Substitutions in a minibinder against a 3-hydroxyacyl-CoA dehydrogenase domain protein

The target is a 3-hydroxyacyl-CoA dehydrogenase C-terminal domain-containing protein from Rhodobacterales.

Target sequence: MTSTIIHDATARLLAVSHAEVEALLLEGSNPWELDEALEAGGMAQGPCAMQDQIGLDVIAAARTEPFLVADRMVAEGRLGRKVGVGWFRYPGGGGAVVDPLVEDLIREEAHFAGREWRELSADVIRARYFAAMDLASRDMPPEARAALGLPG

Starting binder sequence: KVTKKELREKAKEIFKEIKEQVDDEEAEVVLEYAEEIMEESEKIYDKGDDDDEDDIKELAKLLVLLKFLLTFLKGKKKKKKKKKK

This is the structural model for those sequences.
Amino acid sequence: MTSTIIHDATARLLAVSHAEVEALLLEGSNPWELDEALEAGGMAQGPCAMQDQIGLDVIAAARTEPFLVADRMVAEGRLGRKVGVGWFRYPGGGGAVVDPLVEDLIREEAHFAGREWRELSADVIRARYFAAMDLASRDMPPEARAALGLPG
Amino acid sequence: KVTKKELREKAKEIFKEIKEQVDDEEAEVVLEYAEEIMEESEKIYDKGDDDDEDDIKELAKLLVLLKFLLTFLKGKKKKKKKKKK
Repeated sequence: MTSTIIHDATARLLAVSHAEVEALLLEGSNPWELDEALEAGGMAQGPCAMQDQIGLDVIAAARTEPFLVADRMVAEGRLGRKVGVGWFRYPGGGGAVVDPLVEDLIREEAHFAGREWRELSADVIRARYFAAMDLASRDMPPEARAALGLPG
Repeated sequence: KVTKKELREKAKEIFKEIKEQVDDEEAEVVLEYAEEIMEESEKIYDKGDDDDEDDIKELAKLLVLLKFLLTFLKGKKKKKKKKKK
């Protein structure tokens, strides 16, 4: 098993994860419902909280294409945990706290994009996200899947 | 404004946490990958300006990969702790 195979697979999965998070938010979710749904589905940490730990500006720097919601968050200075506010708030440097303003921003961006925002159920969120991740990992060699802990 | 210095410090923190999570052969494979990411990153940190956009983009990609590996390792330990009954 080579690290090049794992590197390419991980990079592809992360790009798909970031894109699917963006899509789900714009279609009918928010950071707390999205993360909660995915954590209930087995993820160790929801992707919005993970992005806050990295920094939304860092993630944007890694992207080649613009995102509507994530770039709006960066433009608003909501860079993540390092500045106390991102997808979530971090009062006193503590744990993540829901920020209802983020859903307002998301719905505003959906409106500007001509999209109808309608709340998605947790089941739909999980089905969409894990199907996208499964599809993105379909071509992976079995050893790369095993190394990343992907289902078989 | 994202800088190479900021990315370097974050990578060191994440890598330290990755090493703390290693407890079996699967986690050692992940650690080997993380070590390669750190080596690749080291080739970039000291070259050029701290605000070089191409370098920052590449370092940012590597940092995101590193964080994913840490999150994956924490998920494995979480499942092991919940394997009771």

Binding outcomes are judged from the interfaces of predicted structures, so both are computed, not measured.

Step 1. Changing the binder's valine 29 to isoleucine and threonine 71 to asparagine is expected to give a much stronger binder than the start. On helix 2, Val29 only grazes target Ala147, while the larger Ile29 rests against both Ala147 and Ile6. On helix 3, Asn71 keeps the contact with target Met50 and adds a hydrogen bond to the Gln45 backbone. Better nonpolar filling, the new bond or both may account for the gain. Both substitutions carry forward.

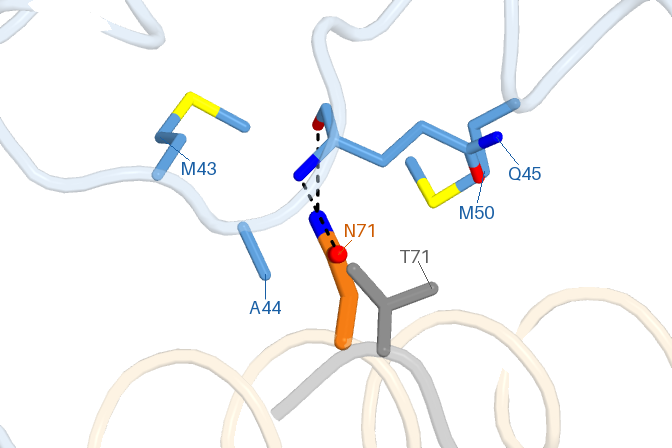
Threonine 71 to asparagine, with the old side chain gray, the new one orange, and target Met43, Ala44, Gln45 and Met50 blue. Only one of the repeated predictions is pictured each time, with dashes for its possible hydrogen bonds; the text follows the consensus of the predictions, so the two can differ.

Step 2. With glutamate 6 to leucine and lysine 10 to glutamate, the design is expected to be a much weaker binder than the best design so far. On helix 1, position 6 loses its salt bridge to target Lys82, and position 10 its hydrogen bond to the target Gln53 backbone. The binder shifts, drawing its Val2 and Leu7 off target Val58. The lost polar links may help position this helix. Neither substitution is kept.

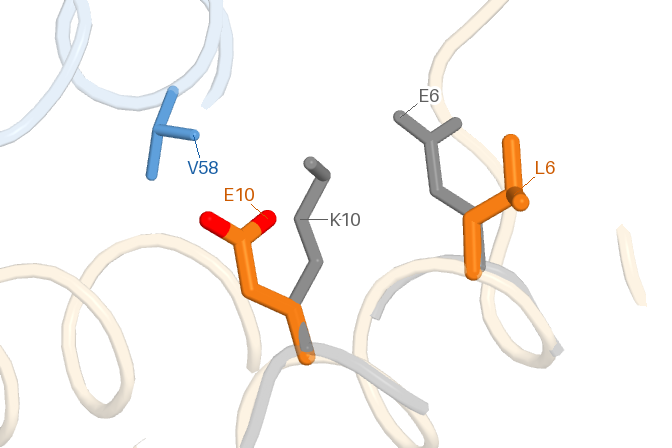
Lysine 10 to glutamate and glutamate 6 to leucine near target Val58, with the old binder overlaid on the new pose.

Step 3. Alanine 60 to isoleucine comes with glycine 75 to tryptophan, and a far weaker binder is expected. Both positions lie on helix 3, where Ala60 sits against target Val58 and Ala62, and Gly75 skims target Gly42 and Ala44. The variant cannot be placed reliably, so its contacts are unknown, though added bulk could crowd either site. It is dropped.

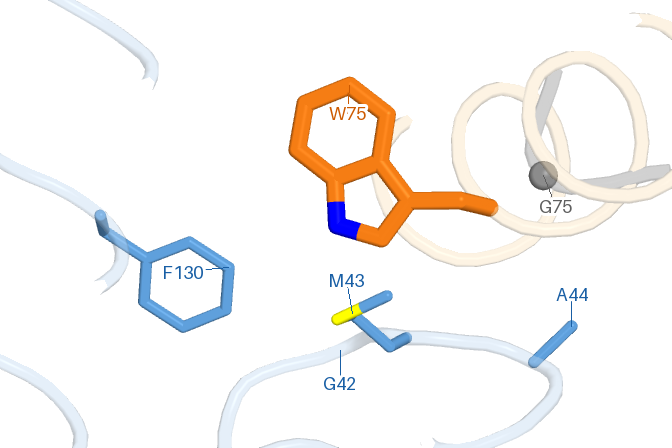
Glycine 75 to tryptophan, with target Gly42, Met43, Ala44 and Phe130.

Step 4. Alanine 60 to isoleucine alone is also expected to make a much weaker binder. Again no trustworthy bound arrangement emerges, so this substitution does harm without the tryptophan. A branched side chain is probably hard to accommodate where helix 3 approaches target Val58 and Ala62 so closely. Ala60 stays.

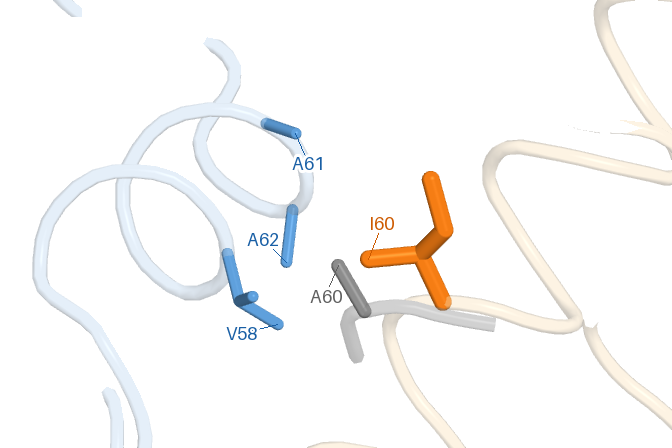
Alanine 60 to isoleucine, with target Val58, Ala61 and Ala62.

Step 5. Phenylalanine 72 to leucine gives what is expected to be a stronger binder. On helix 3, Phe72 touches target Leu13, Leu148 and Leu150, whereas Leu72 retains only Leu148. Meanwhile, binder Lys76 gains a hydrogen bond to the target Ala146 backbone. The smaller, still hydrophobic side chain may let this end of the helix settle more favorably. Leu72 joins the best design so far.

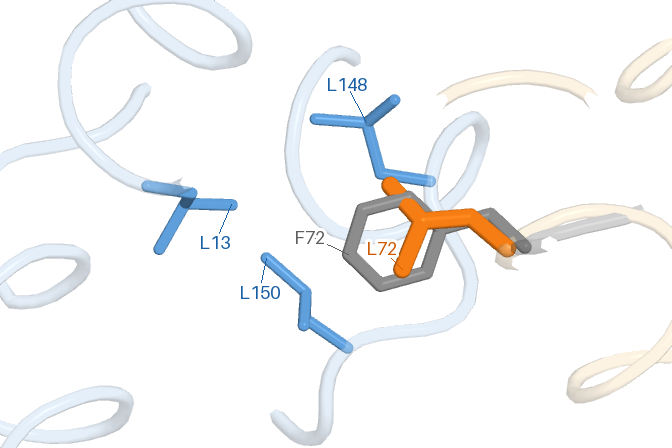
Phenylalanine 72 to leucine, with target Leu13, Leu148 and Leu150.

Step 6. Lysine 10 to arginine plus phenylalanine 68 to leucine is expected to yield a weaker binder. Arg10 hydrogen-bonds to the target backbone at Ile54 as well as Gln53, but binder Glu6 loses its salt bridge. On helix 3, Leu68 holds target Leu13 and Leu14 without reaching Thr10 and Met133 as the ring does. Poorer coverage of this largely nonpolar patch may contribute. Both are set aside.

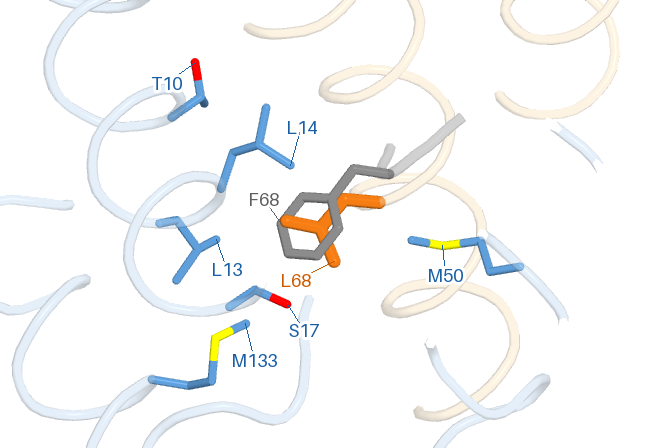
Phenylalanine 68 to leucine, with target Thr10, Leu13, Leu14 and Met133.

Step 7. After tyrosine 33 to phenylalanine, lysine 57 to serine and lysine 67 to leucine, a much weaker binder is expected. Phe33, on helix 2, lacks the hydroxyl to bond with target His7 and leaves Thr10. On helix 3, Ser57 bonds to the target backbone at Ala61 but not Arg63, and Leu67 lies against target Gln53 without the former hydrogen bond. Each substitution removes a polar link, and their costs cannot be separated. None is retained.

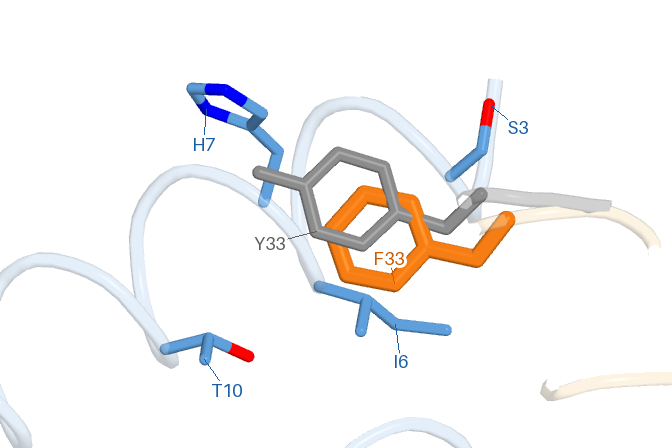
Tyrosine 33 to phenylalanine, with target Ser3, Ile6, His7 and Thr10.

Step 8. Lysine 57 to leucine, by itself, is expected to produce a far weaker binder. Hydrogen bonds to the target backbone at Ala61 and Arg63 give way to nonpolar contact with Ala62, and binder Ala60 comes off target Val58. Backbone carbonyls are often exposed where a helix ends, as the target's does here, which probably suits a long hydrogen-bond donor. Lys57 remains.

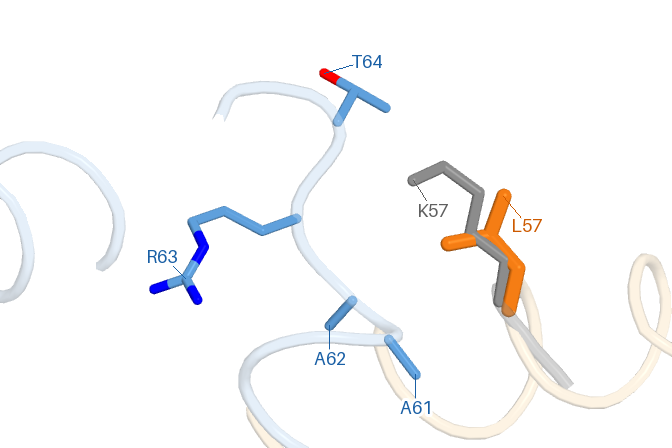
Lysine 57 to leucine, with target Ala61, Ala62, Arg63 and Thr64.

Step 9. Glutamate 32 to lysine, tyrosine 33 to threonine and lysine 79 to arginine together are expected to make a stronger binder. Lys32 only brushes target Ser3. Thr33 stays against target Ile6 and His7 without tyrosine's hydrogen bond, so that bond appears dispensable, and binder Ile37 and Leu65 now reach His7 too. On helix 3, Arg79 turns lysine's faint contact with target Gly42 and Gly149 into hydrogen bonds to both backbones. Closer packing and this bridge between target loops are both plausible causes. All three substitutions carry forward.

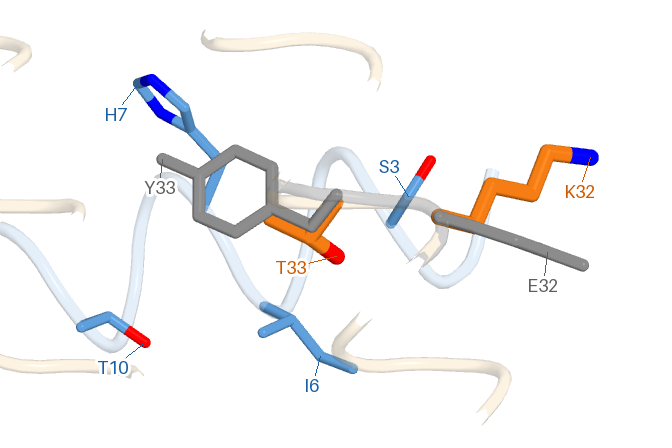
Tyrosine 33 to threonine and glutamate 32 to lysine, with target Ser3, Ile6, His7 and Thr10.

Step 10. Alanine 27 to glutamate, glutamate 40 to glutamine and lysine 83 to alanine leave expected binding about level with the best design so far. Glu27 just reaches target Ala147, position 40 stays at the fringe of target His7, and position 83 has no lasting contact either way. These sites seem too peripheral to matter much, and the substitutions are not adopted.

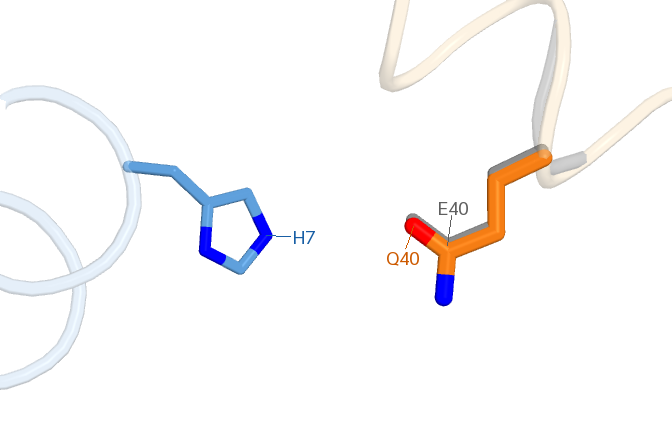
Glutamate 40 to glutamine, with target His7.

Step 11. With valine 2 to isoleucine, isoleucine 37 to alanine and leucine 72 to valine, the design is expected to be a comparable binder. Ile2, in the opening loop, keeps valine's contacts with target Asp57 and Val58, and Val72 still meets target Leu148. Ala37 lets go of target His7, while binder Lys76 gains a bond to the target Ala147 backbone. The effects may be small or may cancel. The best design so far is unchanged.

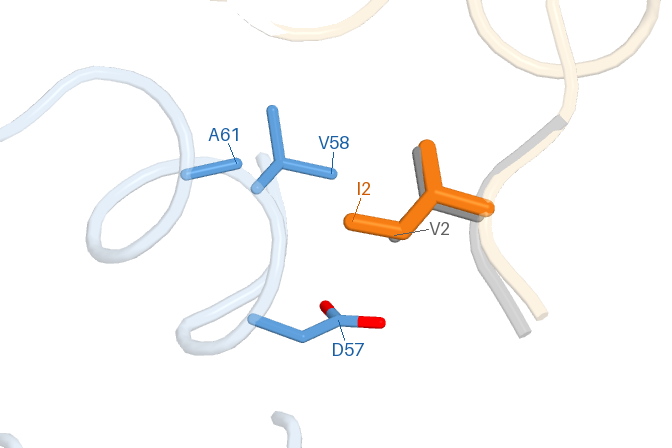
Valine 2 to isoleucine, with target Asp57, Val58 and Ala61.

Step 12. Isoleucine 29 to leucine, paired with lysine 57 to leucine, is expected to give a weaker binder. Leu29 keeps target Ala147 but trades Ile6 for Thr2. Leu57 again touches target Ala62 in place of bonding to the Arg63 backbone. Given step 8, position 57 could explain the decline, leaving the effect of Leu29 uncertain. Neither is kept.

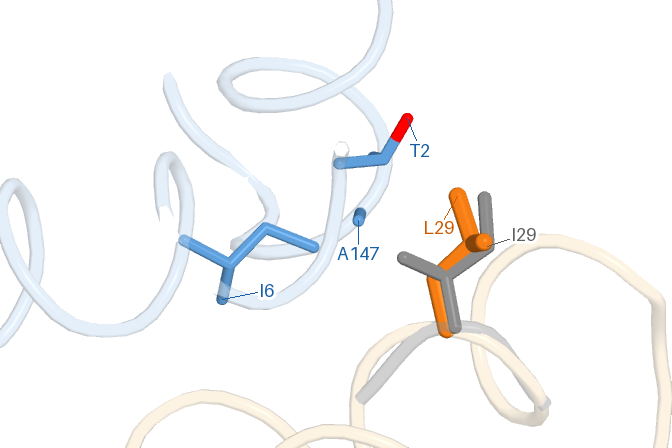
Isoleucine 29 to leucine, with target Thr2, Ile6 and Ala147.

Step 13. Glutamate 36 to aspartate, phenylalanine 68 to tyrosine and leucine 72 to aspartate produce what is expected to be a much weaker binder. The shorter Asp36, on helix 2, loses the hydrogen bond to target Ser3. Tyr68 keeps target Leu14 and Met50 but gives up Thr10, Leu13, Ser17 and Met133, and Asp72 leaves target Leu148. A hydroxyl and a charge probably fit poorly on this hydrophobic surface, although no single cause is isolated. All are discarded.

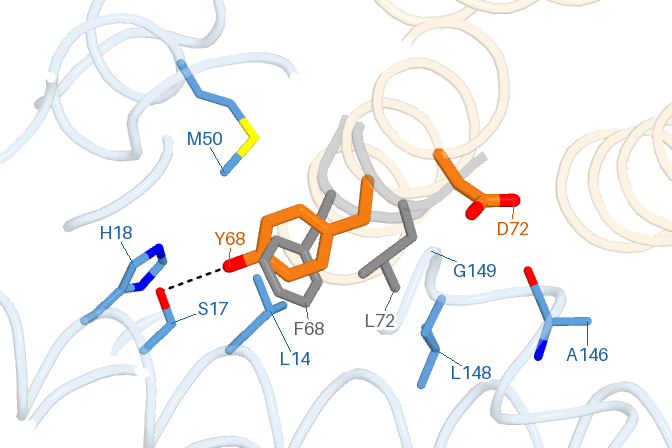
Phenylalanine 68 to tyrosine and leucine 72 to aspartate, with target Leu14, Ser17, Met50 and Leu148.

Step 14. Lysine 76 to isoleucine accompanies arginine 79 to tyrosine, and the expectation is a far weaker binder. Lys76 bonds to the target backbone at Ala146, and Arg79 at Gly42 and Gly149, but neither replacement holds any lasting contact. Binder Asn71 also loses its bond to target Gln45. This stretch of backbone seems to favor long, flexible, positively charged donors, and both basic residues stay.

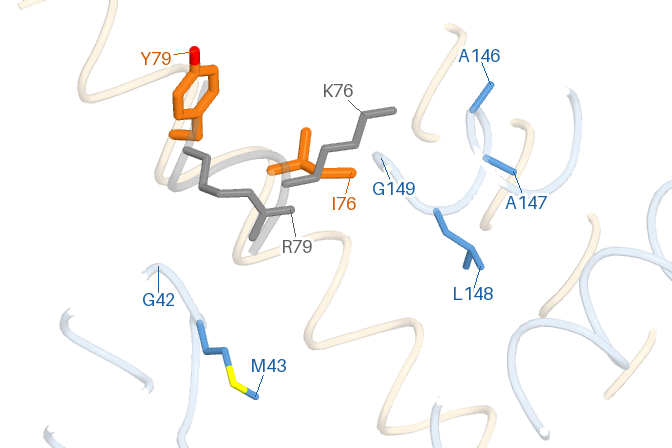
Lysine 76 to isoleucine and arginine 79 to tyrosine, with target Gly42, Ala146 and Gly149.

Step 15. Combining leucine 63 to valine, leucine 65 to alanine and asparagine 71 to threonine is expected to make a much weaker binder. Val63 settles against target Val58, but Ala65 is too short to preserve leucine's packing with target His7, Thr10 and Ala11. Thr71 keeps target Met50 without the Gln45 bond, and binder Lys57 loses its bond to target Arg63. These losses along helix 3 may add up. The variant is dropped.

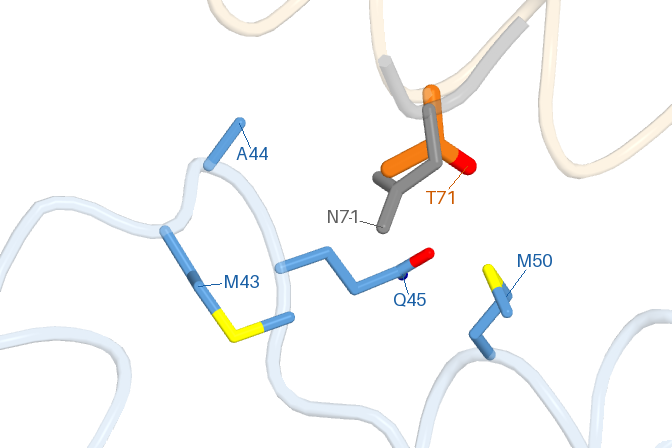
Asparagine 71 to threonine, with target Met43, Ala44, Gln45 and Met50.

Step 16. For threonine 33 to valine, alanine 60 to isoleucine and leucine 63 to tyrosine, a weaker binder is expected. Val33 adds contact with target Ser3, and Tyr63 leans on target Ile54. Ile60 is accommodated this time, meeting target Val58 and Ala62 but not Ala61. However, binder Val2, Glu6 and Leu7 lose target Asp57, Lys82 and Val58, respectively. Extra bulk on helix 3 may be easing helix 1 away. Nothing carries forward.

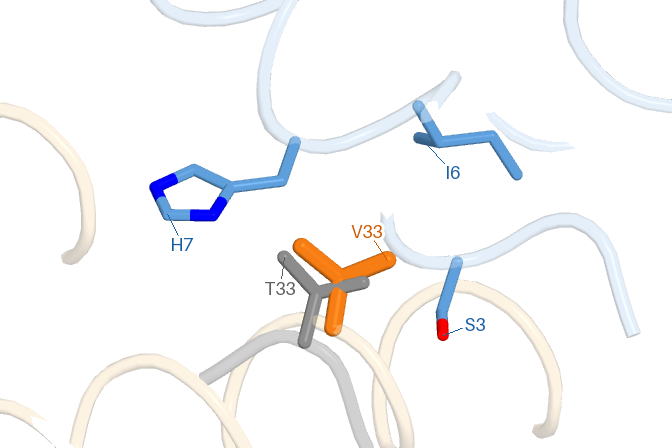
Threonine 33 to valine, with target Ser3, Ile6 and His7.

Step 17. The design with leucine 7 to methionine, isoleucine 37 to aspartate and leucine 72 to tyrosine is expected to be a far weaker binder. Met7 loses target Val58, and the neighboring binder Glu6 loses its salt bridge. Asp37 keeps only a glancing contact with target His7. Tyr72 moves from target Leu148 to Ala147, bonding to its backbone, which apparently cannot offset the losses across all three helices. The substitutions are rejected.

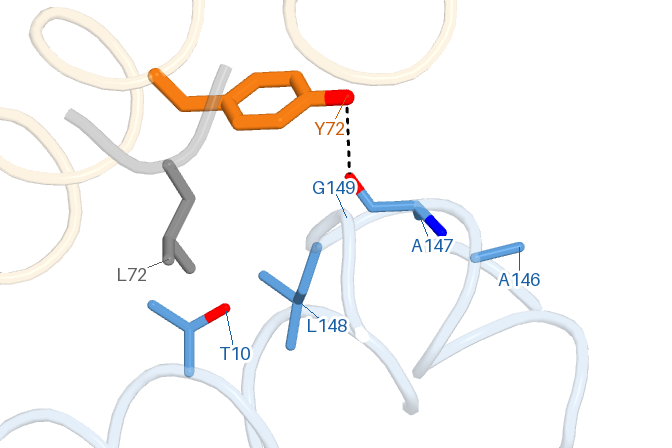
Leucine 72 to tyrosine, with target Thr10, Ala147 and Leu148.

Step 18. Glutamate 40 to glutamine, now alone, is expected to make neither a stronger nor a weaker binder. Either side chain scarcely reaches target His7, so the charge here seems unimportant, in keeping with step 10. Glu40 stays.

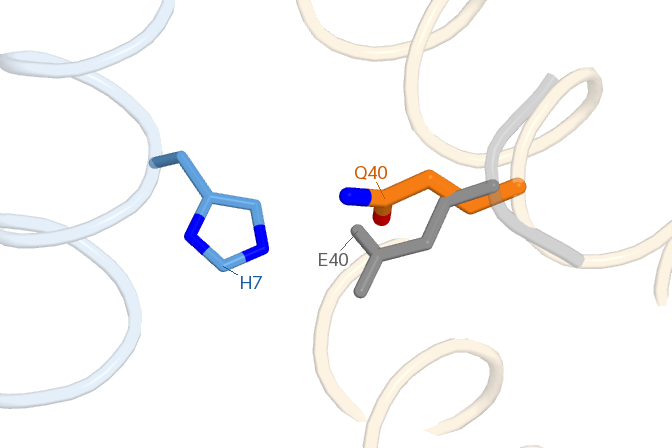
Glutamate 40 to glutamine beside target His7.

Step 19. Valine 2 to isoleucine with leucine 62 to isoleucine leaves predicted binding essentially unchanged. Ile2 again covers target Asp57 and Val58, while position 62 on helix 3 loses only a marginal contact with target His7. Binder Phe68 slips off target Met133 with no evident cost. Neither substitution is adopted.

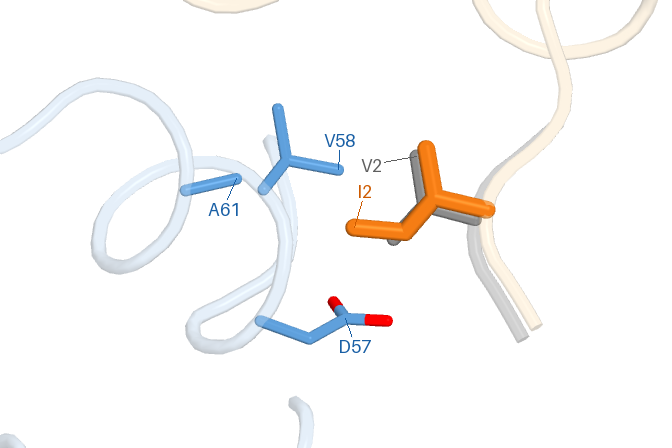
Valine 2 to isoleucine beside target Asp57, Val58 and Ala61.

The best design overall comes from step 9 and is expected to be a much stronger binder than the start. It carries Ile29 and Asn71 from step 1, Leu72 from step 5, and Lys32, Thr33 and Arg79 from step 9.

Final binder sequence: KVTKKELREKAKEIFKEIKEQVDDEEAEIVLKTAEEIMEESEKIYDKGDDDDEDDIKELAKLLVLLKFLLNLLKGKKKRKKKKKK

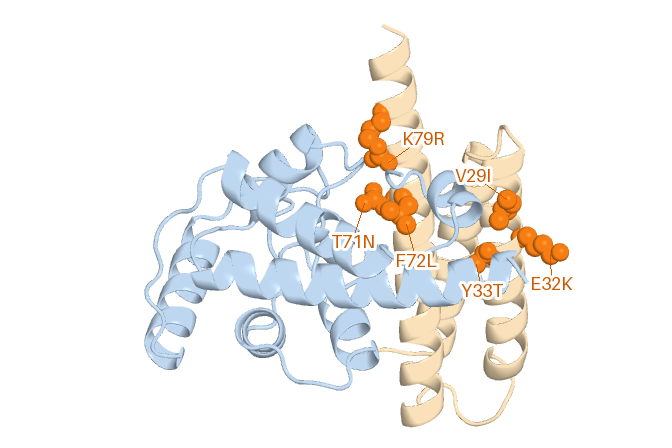
The final complex, with the target pale blue, the binder pale orange and side chains that differ from the start as orange spheres.

Against this target, the predictions favor a hydrophobic center on binder helix 3. Its Val64, Leu65 and Phe68 cover the surface around target Thr10, Leu13 and Leu14, and variants that shrink position 65 or replace Phe68 fare worse, though always alongside other substitutions. Binder position 72 suits a moderate aliphatic side chain against target Leu148, and position 60 does best kept small.

Around that center, the predictions favor hydrogen-bond donors that reach the target backbone: binder Lys57 to Arg63, Asn71 to Gln45, Lys76 to Ala146, and Arg79 to Gly42 and Gly149. Only Lys57 is tested alone. On the flanks, they favor binder Ile29 and Thr33 against target Ile6, binder Val2 and Leu7 against target Val58, and binder Glu6 paired with target Lys82. Conservative changes at binder positions 2 and 40 appear tolerated. The predictions argue against bulk at position 60, aromatic or acidic residues at position 72, and trading the backbone-binding donors for hydrophobic side chains.